Substitutions in a nanobody against UPF0102 protein Pan54_37990

The target is UPF0102 protein Pan54_37990, from Planctomycetaceae.

Target sequence: MDLLRWLKQHFHPRLTTGQRGENEAARYLKHRGFKILHRNYKNTFGEIDLIAQDGSQLVFIEVRTRSAEKQGHPAETIGLVKQRKISRTALGYLKYHNPAGLSARFDVVTILWNENAGIDKIDYFPNAFLVTE

Starting nanobody, numbered sequentially along the chain: EVQLVESGGGLVQPGGSLRLSCVGSGRNFSSYSVGWYRQAPGQEPEFLARIFDDGSIRYADSVKGRFTISRDLAKSTVYLQMDYLKPEDTAVYYCNAFRPFSSDDAWGQGTQVTVSS

This is the structural model for those sequences.
Amino acid sequence: MDLLRWLKQHFHPRLTTGQRGENEAARYLKHRGFKILHRNYKNTFGEIDLIAQDGSQLVFIEVRTRSAEKQGHPAETIGLVKQRKISRTALGYLKYHNPAGLSARFDVVTILWNENAGIDKIDYFPNAFLVTE
Amino acid sequence: EVQLVESGGGLVQPGGSLRLSCVGSGRNFSSYSVGWYRQAPGQEPEFLARIFDDGSIRYADSVKGRFTISRDLAKSTVYLQMDYLKPEDTAVYYCNAFRPFSSDDAWGQGTQVTVSS
């Protein structure tokens, strides 16, 4: 039943818009052949929404969820302060979870959520930024 | 609701070829991406290839150059052409239909491919 599934997803008490977006981003990436390794990884430097493996590469993913797009901006740019935080968090992860020395990259998934029309959009930006100190 | 039926599996010698078919039924099947996976006994499912609703394609590194995914929209069918088959390609092959923000994926029942050395 599509309406009951829709209501269940919209009224689930433990899921915020950000959590729904992150779940959908993970599902999207799995369908692209990624293996999800960690969700909401946190260390002393910050948090990373998703950590995945894409073949022989480790991928650190920032998920951005937006309601109702009004401004029509293309790809969302992550500011340098946030890039540094993500980079430091990722370097901490690599120290303990990458003994094989796999290469790594930073990707972004953006999700546009239109509650009124029920229309959703997902955009994927591989190599969205480089490691920043 | 979308339903999928795989076919085209069988026994083949190493170096041989097979073409798998995934026939979809249901409204708006063309708006779904369709992917192929395989599972050997005791292993987790492995992603092989996906064709998206805009026609773009992604392959797993393990099969790139040997497997080709294609789509015939008029027949609501997605194909996986498998060339230069090896014994390690032996598995049950599944097709999967996915549409972002849908509640559930659609999966076929699977088709056995056996590459006998």
């Amino acid at each position: 039943m599509d309406l009951l599934r829709w209501l269940k997803q919209h009224f689930h008490p433990r899921l915020t818009t950000g959590q729904r977006g992150e779940n959908e981003a993970a599902r999207y990436l799995k369908h692209r052949g990624f293996k999800i390794l960690h969700r909401n990884y946190k260390n002393t430097f910050g948090e990373i929404d998703l950590i995945a493996q894409d073949g022989s590469q480790l991928v650190f993913i920032e998920v951005r969820t937006r309601s109702a797009e009004k401004q029509g901006h293309p790809a969302e740019t992550i500011g340098l302060v946030k890039q540094r935080k993500i980079s430091r968090t990722a370097l901490g992860y690599l120290k303990y979870h990458n003994p094989a020395g796999l290469s790594a990259r930073f990707d972004v998934v953006t999700i546009l959520w239109n509650e009124n029309a029920g229309i959703d959009k997902i955009d994927y930006f591989p190599n969205a930024f480089l490691v920043t100190e | 609701e979308v339903q999928l039926v795989e076919s085209g599996g069988g026994l083949v010698q190493p170096g041989g070829s097979l073409r798998l078919s995934c026939v979809g039924s249901g409204r708006n099947f063309s708006s779904y991406s369709v992917g192929w996976y395989r599972q050997a006994p005791g292993q987790e499912p492995e992603f092989l290839a996906r064709i998206f609703d805009d026609g773009s394609i992604r392959y797993a590194d393990s099969v790139k150059g040997r497997f080709t995914i294609s789509r015939d929209l008029a027949k609501s069918t997605v194909y996986l052409q498998m060339d230069y088959l090896k014994p390690e390609d032996t598995a049950v092959y599944y097709c999967n239909a996915f549409r972002p923000f849908s509640s559930d994926d659609a999966w076929g029942q699977g088709t056995q491919v056996t590459v006998s050395s």

All structures and changes in binding described here come from prediction, not measurement.

The first step changes arginine 58 to tyrosine in the binder's CDR2 loop. Arg58 forms a salt bridge with target Asp54 and lies against the like-charged target Arg32. The substitution is predicted to render the binder far less potent, and the starting design remains the parent, the best so far. No reliable pose emerges, perhaps because this site accommodates a bulky ring poorly.

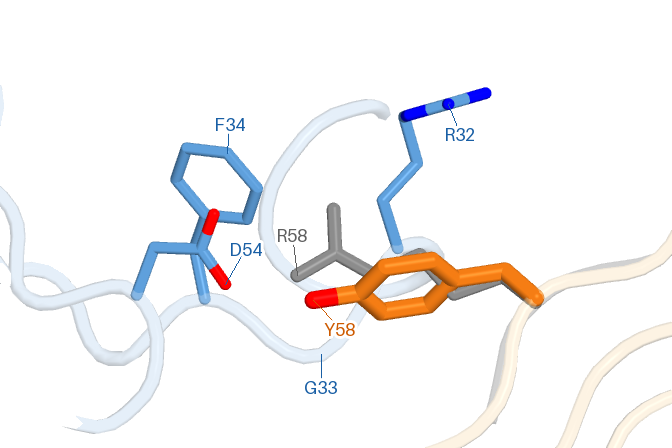
Arginine 58 to tyrosine, laid onto the parent's pose, with the old side chain gray, the new one orange, and target Arg32, Gly33, Phe34 and Asp54 blue. Throughout, dashed lines are the polar contacts of just the one model drawn; only those that persist from model to model count as bonds in the text.

The next step changes serine 102 to glutamine in CDR3, where the serine hydrogen-bonds to target Arg27 through both backbone and side chain. Under this substitution, predicted binding is far worse, and serine stays. The variant cannot be placed with confidence; a longer side chain may keep the loop from approaching Arg27 closely.

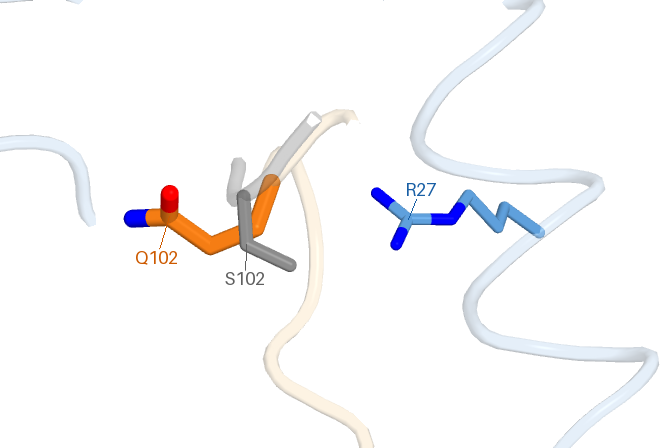
Serine 102 to glutamine, laid onto the parent's pose, with target Arg27.

In CDR2, isoleucine 57 to threonine replaces a residue with no steady target contact. The computed effect on binding is about neutral, and the parent is kept. Thr57 also lacks a steady partner, which probably explains the tolerance, although binder Phe101 gains a contact with target Ile119.

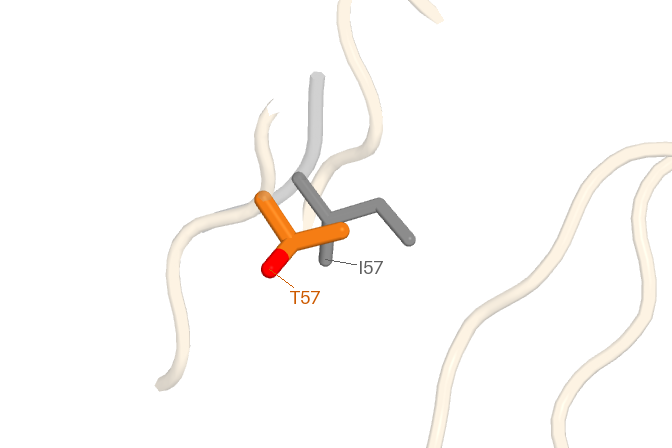
Isoleucine 57 to threonine, with no target residue near enough to draw.

Arginine 99 to aspartate reverses the charge of a CDR3 residue that only grazes target Arg27. If the binder undergoes this substitution, its complex is expected to form far less readily, so arginine stays. No dependable pose results. So slight a contact does not explain the loss, and Arg99 may instead help shape the loop.

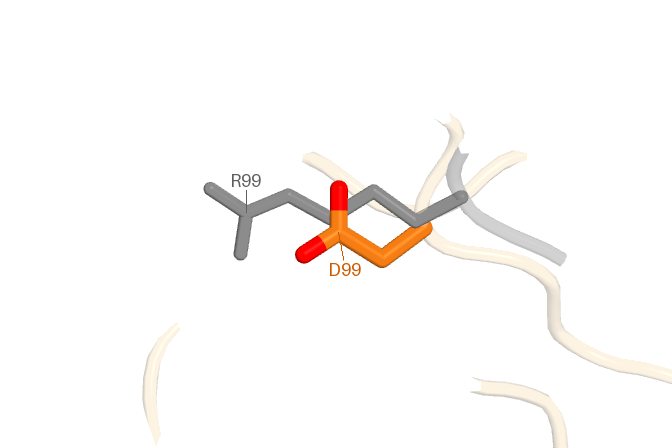
Arginine 99 to aspartate, laid onto the parent's pose, with no target residue in drawing range.

Arginine 58 to isoleucine puts a branched hydrocarbon where the binder meets target Arg32 and Asp54. With it, the modelled association deteriorates sharply, and the parent stands. The pose is uncertain, but simply removing the positive charge beside Arg32 appears insufficient to help.

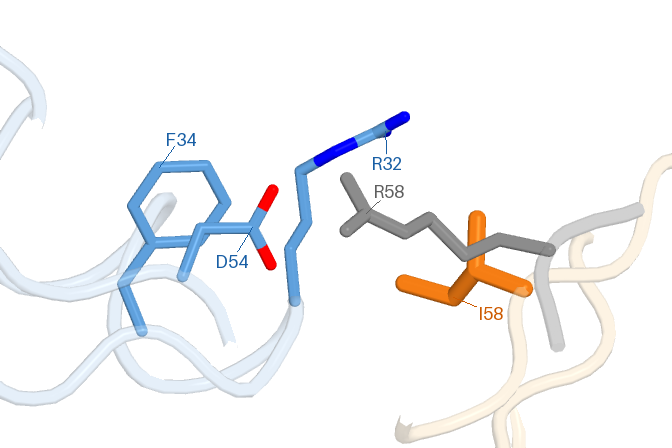
Arginine 58 to isoleucine, with target Arg32, Phe34 and Asp54.

Arginine 58 to methionine offers the same target residues a flexible, unbranched, neutral chain. This is predicted to render the binder far less potent and is discarded. Again there is no trustworthy pose, which suggests that rings and branching are not the whole difficulty here.

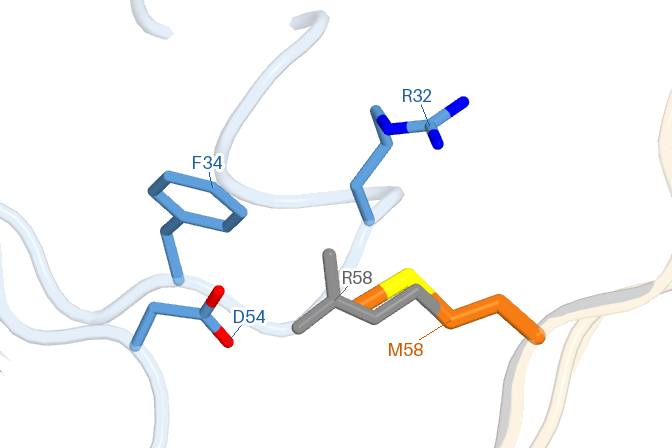
Arginine 58 to methionine, laid onto the parent's pose, with target Arg32, Phe34 and Asp54.

Serine 103 to proline constrains CDR3 at a residue that merely brushes target Arg27. Under this substitution, predicted binding is essentially unaffected, and the parent is retained. Pro103 touches Arg27 just as lightly, so the position probably contributes little to recognition.

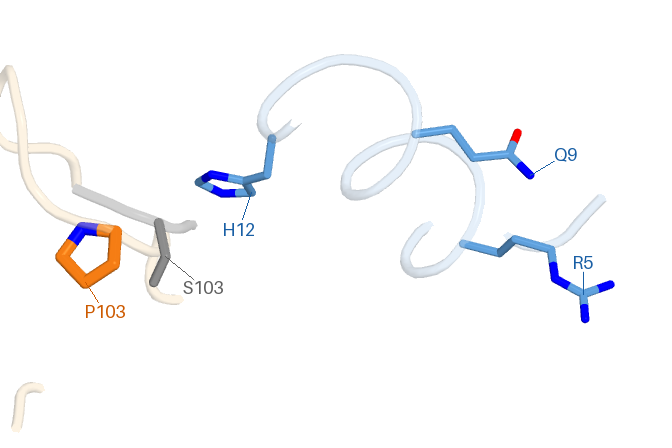
Serine 103 to proline, with target Arg5, Gln9 and His12.

Phenylalanine 98 to tryptophan enlarges a CDR3 ring that rests on Arg27, Tyr28 and His31 of a target helix. The computed effect on binding is favorable, and this variant becomes the parent. Trp98 meets the same residues, and its broader indole likely covers their flat guanidinium and aromatic groups more fully.

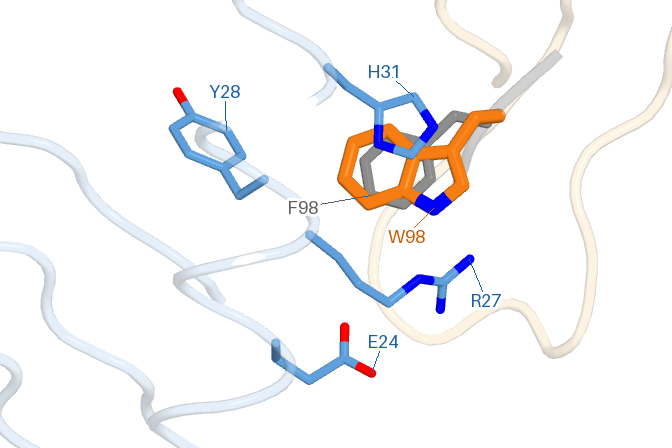
Phenylalanine 98 to tryptophan, with target Glu24, Arg27, Tyr28 and His31.

On the Trp98 parent, aspartate 105 to threonine replaces a CDR3 residue that forms a salt bridge with target Arg27 and a hydrogen bond with target His31. If the binder takes this change, its complex is expected to form far less readily, so aspartate stays. The variant has no well-defined pose. A neutral hydroxyl presumably cannot stand in for a carboxylate opposite arginine.

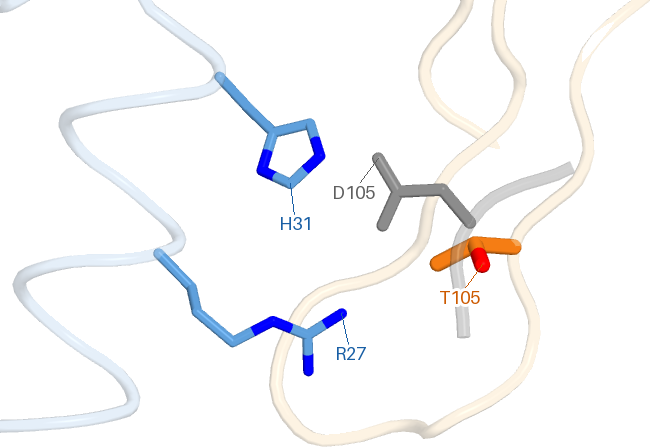
Aspartate 105 to threonine, laid onto the parent's pose, with target Arg27 and His31.

Serine 102 to asparagine alters a binder residue whose backbone, in this parent, hydrogen-bonds to target Arg27. With asparagine, the modelled association deteriorates greatly, and the change is dropped. Its contacts cannot be assigned reliably. Since both amides fare poorly, the position seems to need a small side chain for its backbone to reach Arg27.

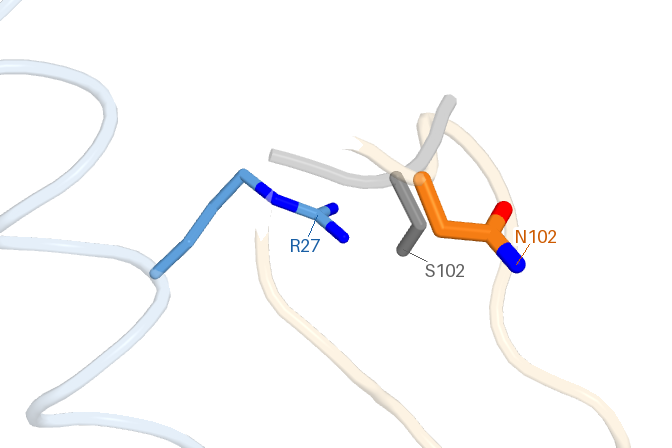
Serine 102 to asparagine, with target Arg27.

The next step changes phenylalanine 101 to leucine in CDR3. Phe101 makes a backbone hydrogen bond to target Glu24 and nestles among target Glu24, Ile111, Trp113, Asp120, Lys121 and Ile122. The substitution is predicted to render the binder less potent and is not kept. Leu101 lies against only target Ile119 and Asp120, without the hydrogen bond, though fewer contacts need not be the cause of the decline.

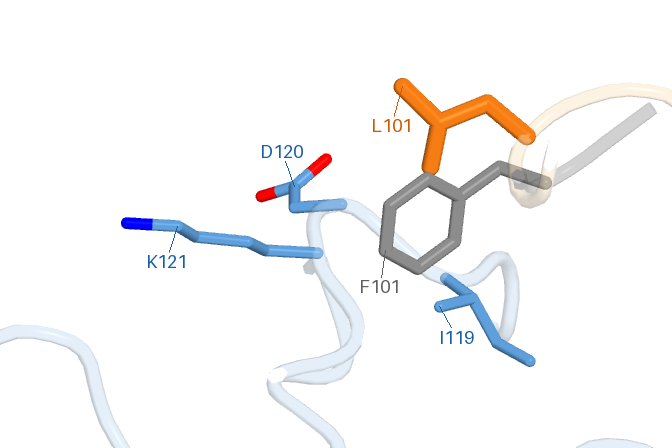
Phenylalanine 101 to leucine, with the parent laid onto the new pose beside target Ile119, Asp120 and Lys121.

Arginine 58 to proline replaces the CDR2 side chain that pairs with target Asp54 and abuts target Arg32. Under this substitution, predicted binding is better, and Pro58 joins Trp98 in the parent. Proline still lies against Arg32, with neither the repulsion nor the salt bridge. Binder Ser56 now hydrogen-bonds to Arg32, and binder Phe52 reaches target Tyr28. Because the other neutral replacements fare badly, proline's compact ring or restricted backbone probably lets the loop settle closer. Those variants lack Trp98, however, so the background may also matter.

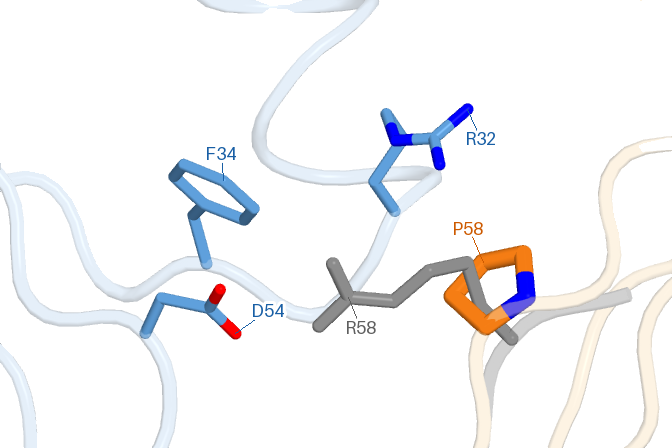
Arginine 58 to proline, with target Arg32, Phe34 and Asp54.

Aspartate 105 to arginine reverses the binder charge facing target Arg27 and His31. The computed effect on binding is strongly detrimental, and the parent stands. No credible pose is found, plausibly because the salt bridge gives way to repulsion between arginines.

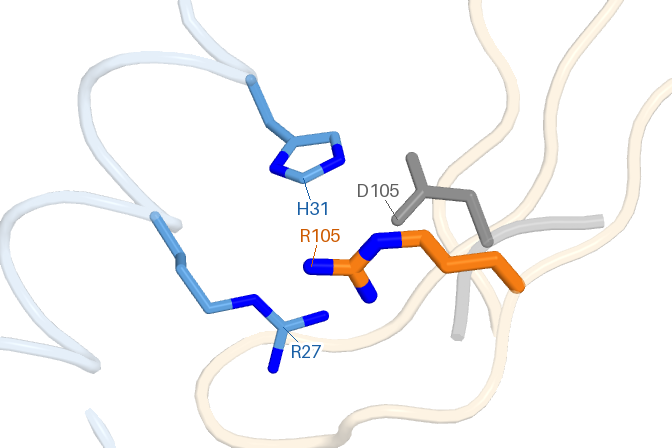
Aspartate 105 to arginine, laid onto the parent's pose, with target Arg27 and His31.

Phenylalanine 101 to valine shrinks the binder residue lodged between target Glu24 and the strands bearing Ile111 and Ile122. If the binder undergoes this substitution, its complex is expected to form about as readily, and the parent is kept. Val101 only skims target Ile119. The contacts do not explain why valine is tolerated when leucine is not.

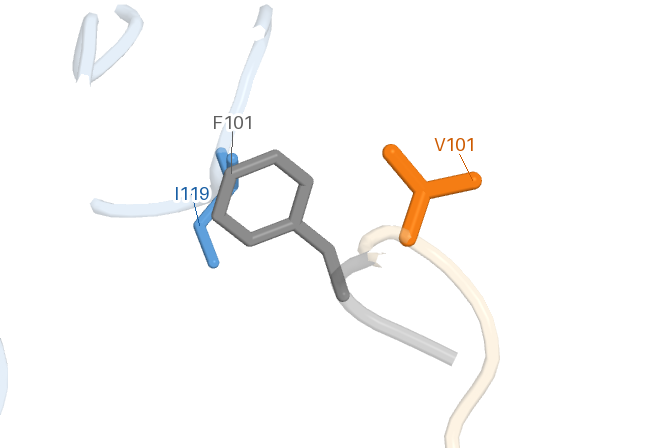
Phenylalanine 101 to valine, with the parent laid onto the new pose beside target Ile119.

Phenylalanine 52 to histidine changes the CDR2 ring that leans on target Tyr28 and Arg32. With histidine, the modelled association deteriorates severely, so phenylalanine stays. The pose is unresolved, but a smaller, more polar ring likely makes a poorer cover for these side chains.

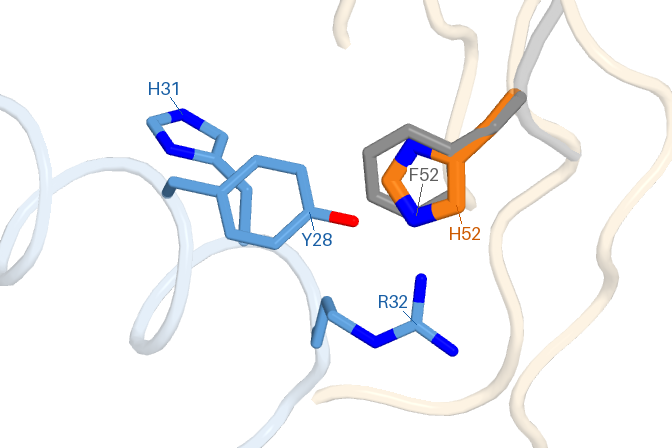
Phenylalanine 52 to histidine, laid onto the parent's pose, with target Tyr28, His31 and Arg32.

Aspartate 105 to glycine removes the binder side chain that links target Arg27 and His31. This is predicted to render the binder far less potent and is rejected. No settled pose appears. Threonine, arginine and glycine all lack the carboxylate, making its loss the likeliest common cause.

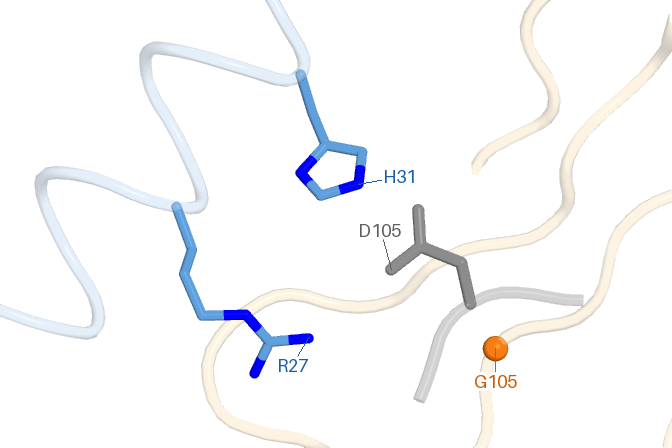
Aspartate 105 to glycine, laid onto the parent's pose, with target Arg27 and His31.

Phenylalanine 101 to tryptophan enlarges the binder ring that meets target Glu24 and the neighboring strands. Under this substitution, predicted binding is little affected, and the parent is retained. Trp101 keeps the backbone hydrogen bond and contacts target Glu24, Ile111 and Ile119. Size alone does not seem to govern this position.

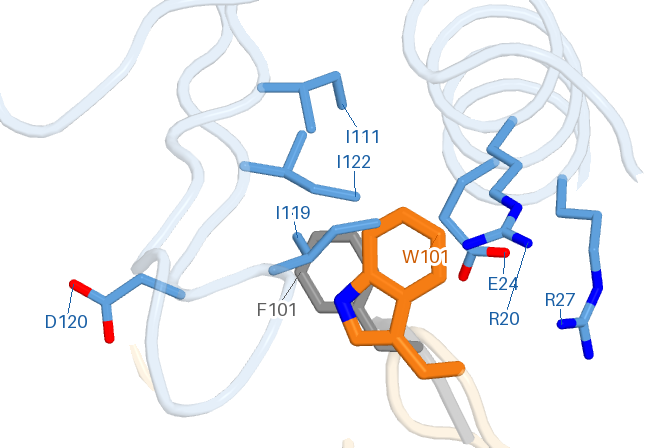
Phenylalanine 101 to tryptophan, with target Arg20, Glu24, Arg27, Ile111, Ile119, Asp120 and Ile122.

The best design overall carries phenylalanine 98 to tryptophan and arginine 58 to proline. It is predicted to bind far better than the starting nanobody, with moderate confidence in the modelled interface.

Final sequence: EVQLVESGGGLVQPGGSLRLSCVGSGRNFSSYSVGWYRQAPGQEPEFLARIFDDGSIPYADSVKGRFTISRDLAKSTVYLQMDYLKPEDTAVYYCNAWRPFSSDDAWGQGTQVTVSS

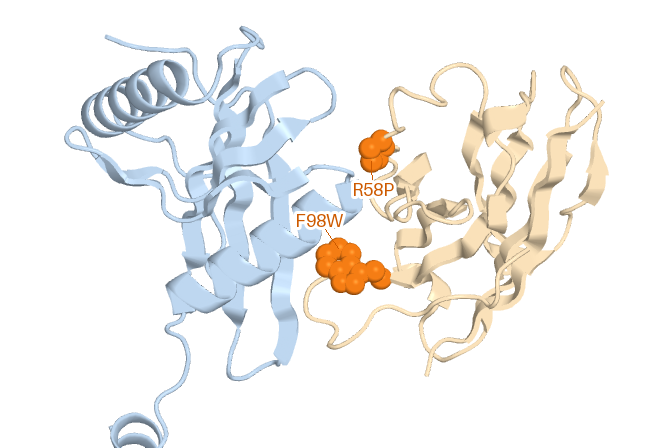
The whole final complex, with the target pale blue, the binder pale orange, and the substituted Pro58 and Trp98 side chains as orange spheres.

The predictions favor a binder that covers the target helix from Glu24 to Arg32. In CDR3, this means a broad aromatic at 98 over target Arg27, Tyr28 and His31, a carboxylate at 105 for Arg27 and His31, and a small serine at 102 whose backbone reaches Arg27. Around target Arg32, they favor phenylalanine at 52 and proline at 58, with binder Ser56 supplying a hydrogen bond. Binder Phe47, Arg50 and Pro100 also make contacts, but like Ser56 they are untested. Binder Phe101 touches a wide patch, yet valine or tryptophan serves about as well, and positions 57 and 103 tolerate the substitutions tried.

The predictions disfavor removing the binder's negative charge at 105, placing an amide at 102, or using histidine at 52, aspartate at 99 or leucine at 101. Tyrosine, isoleucine and methionine at 58 are also disfavored, at least alongside Phe98.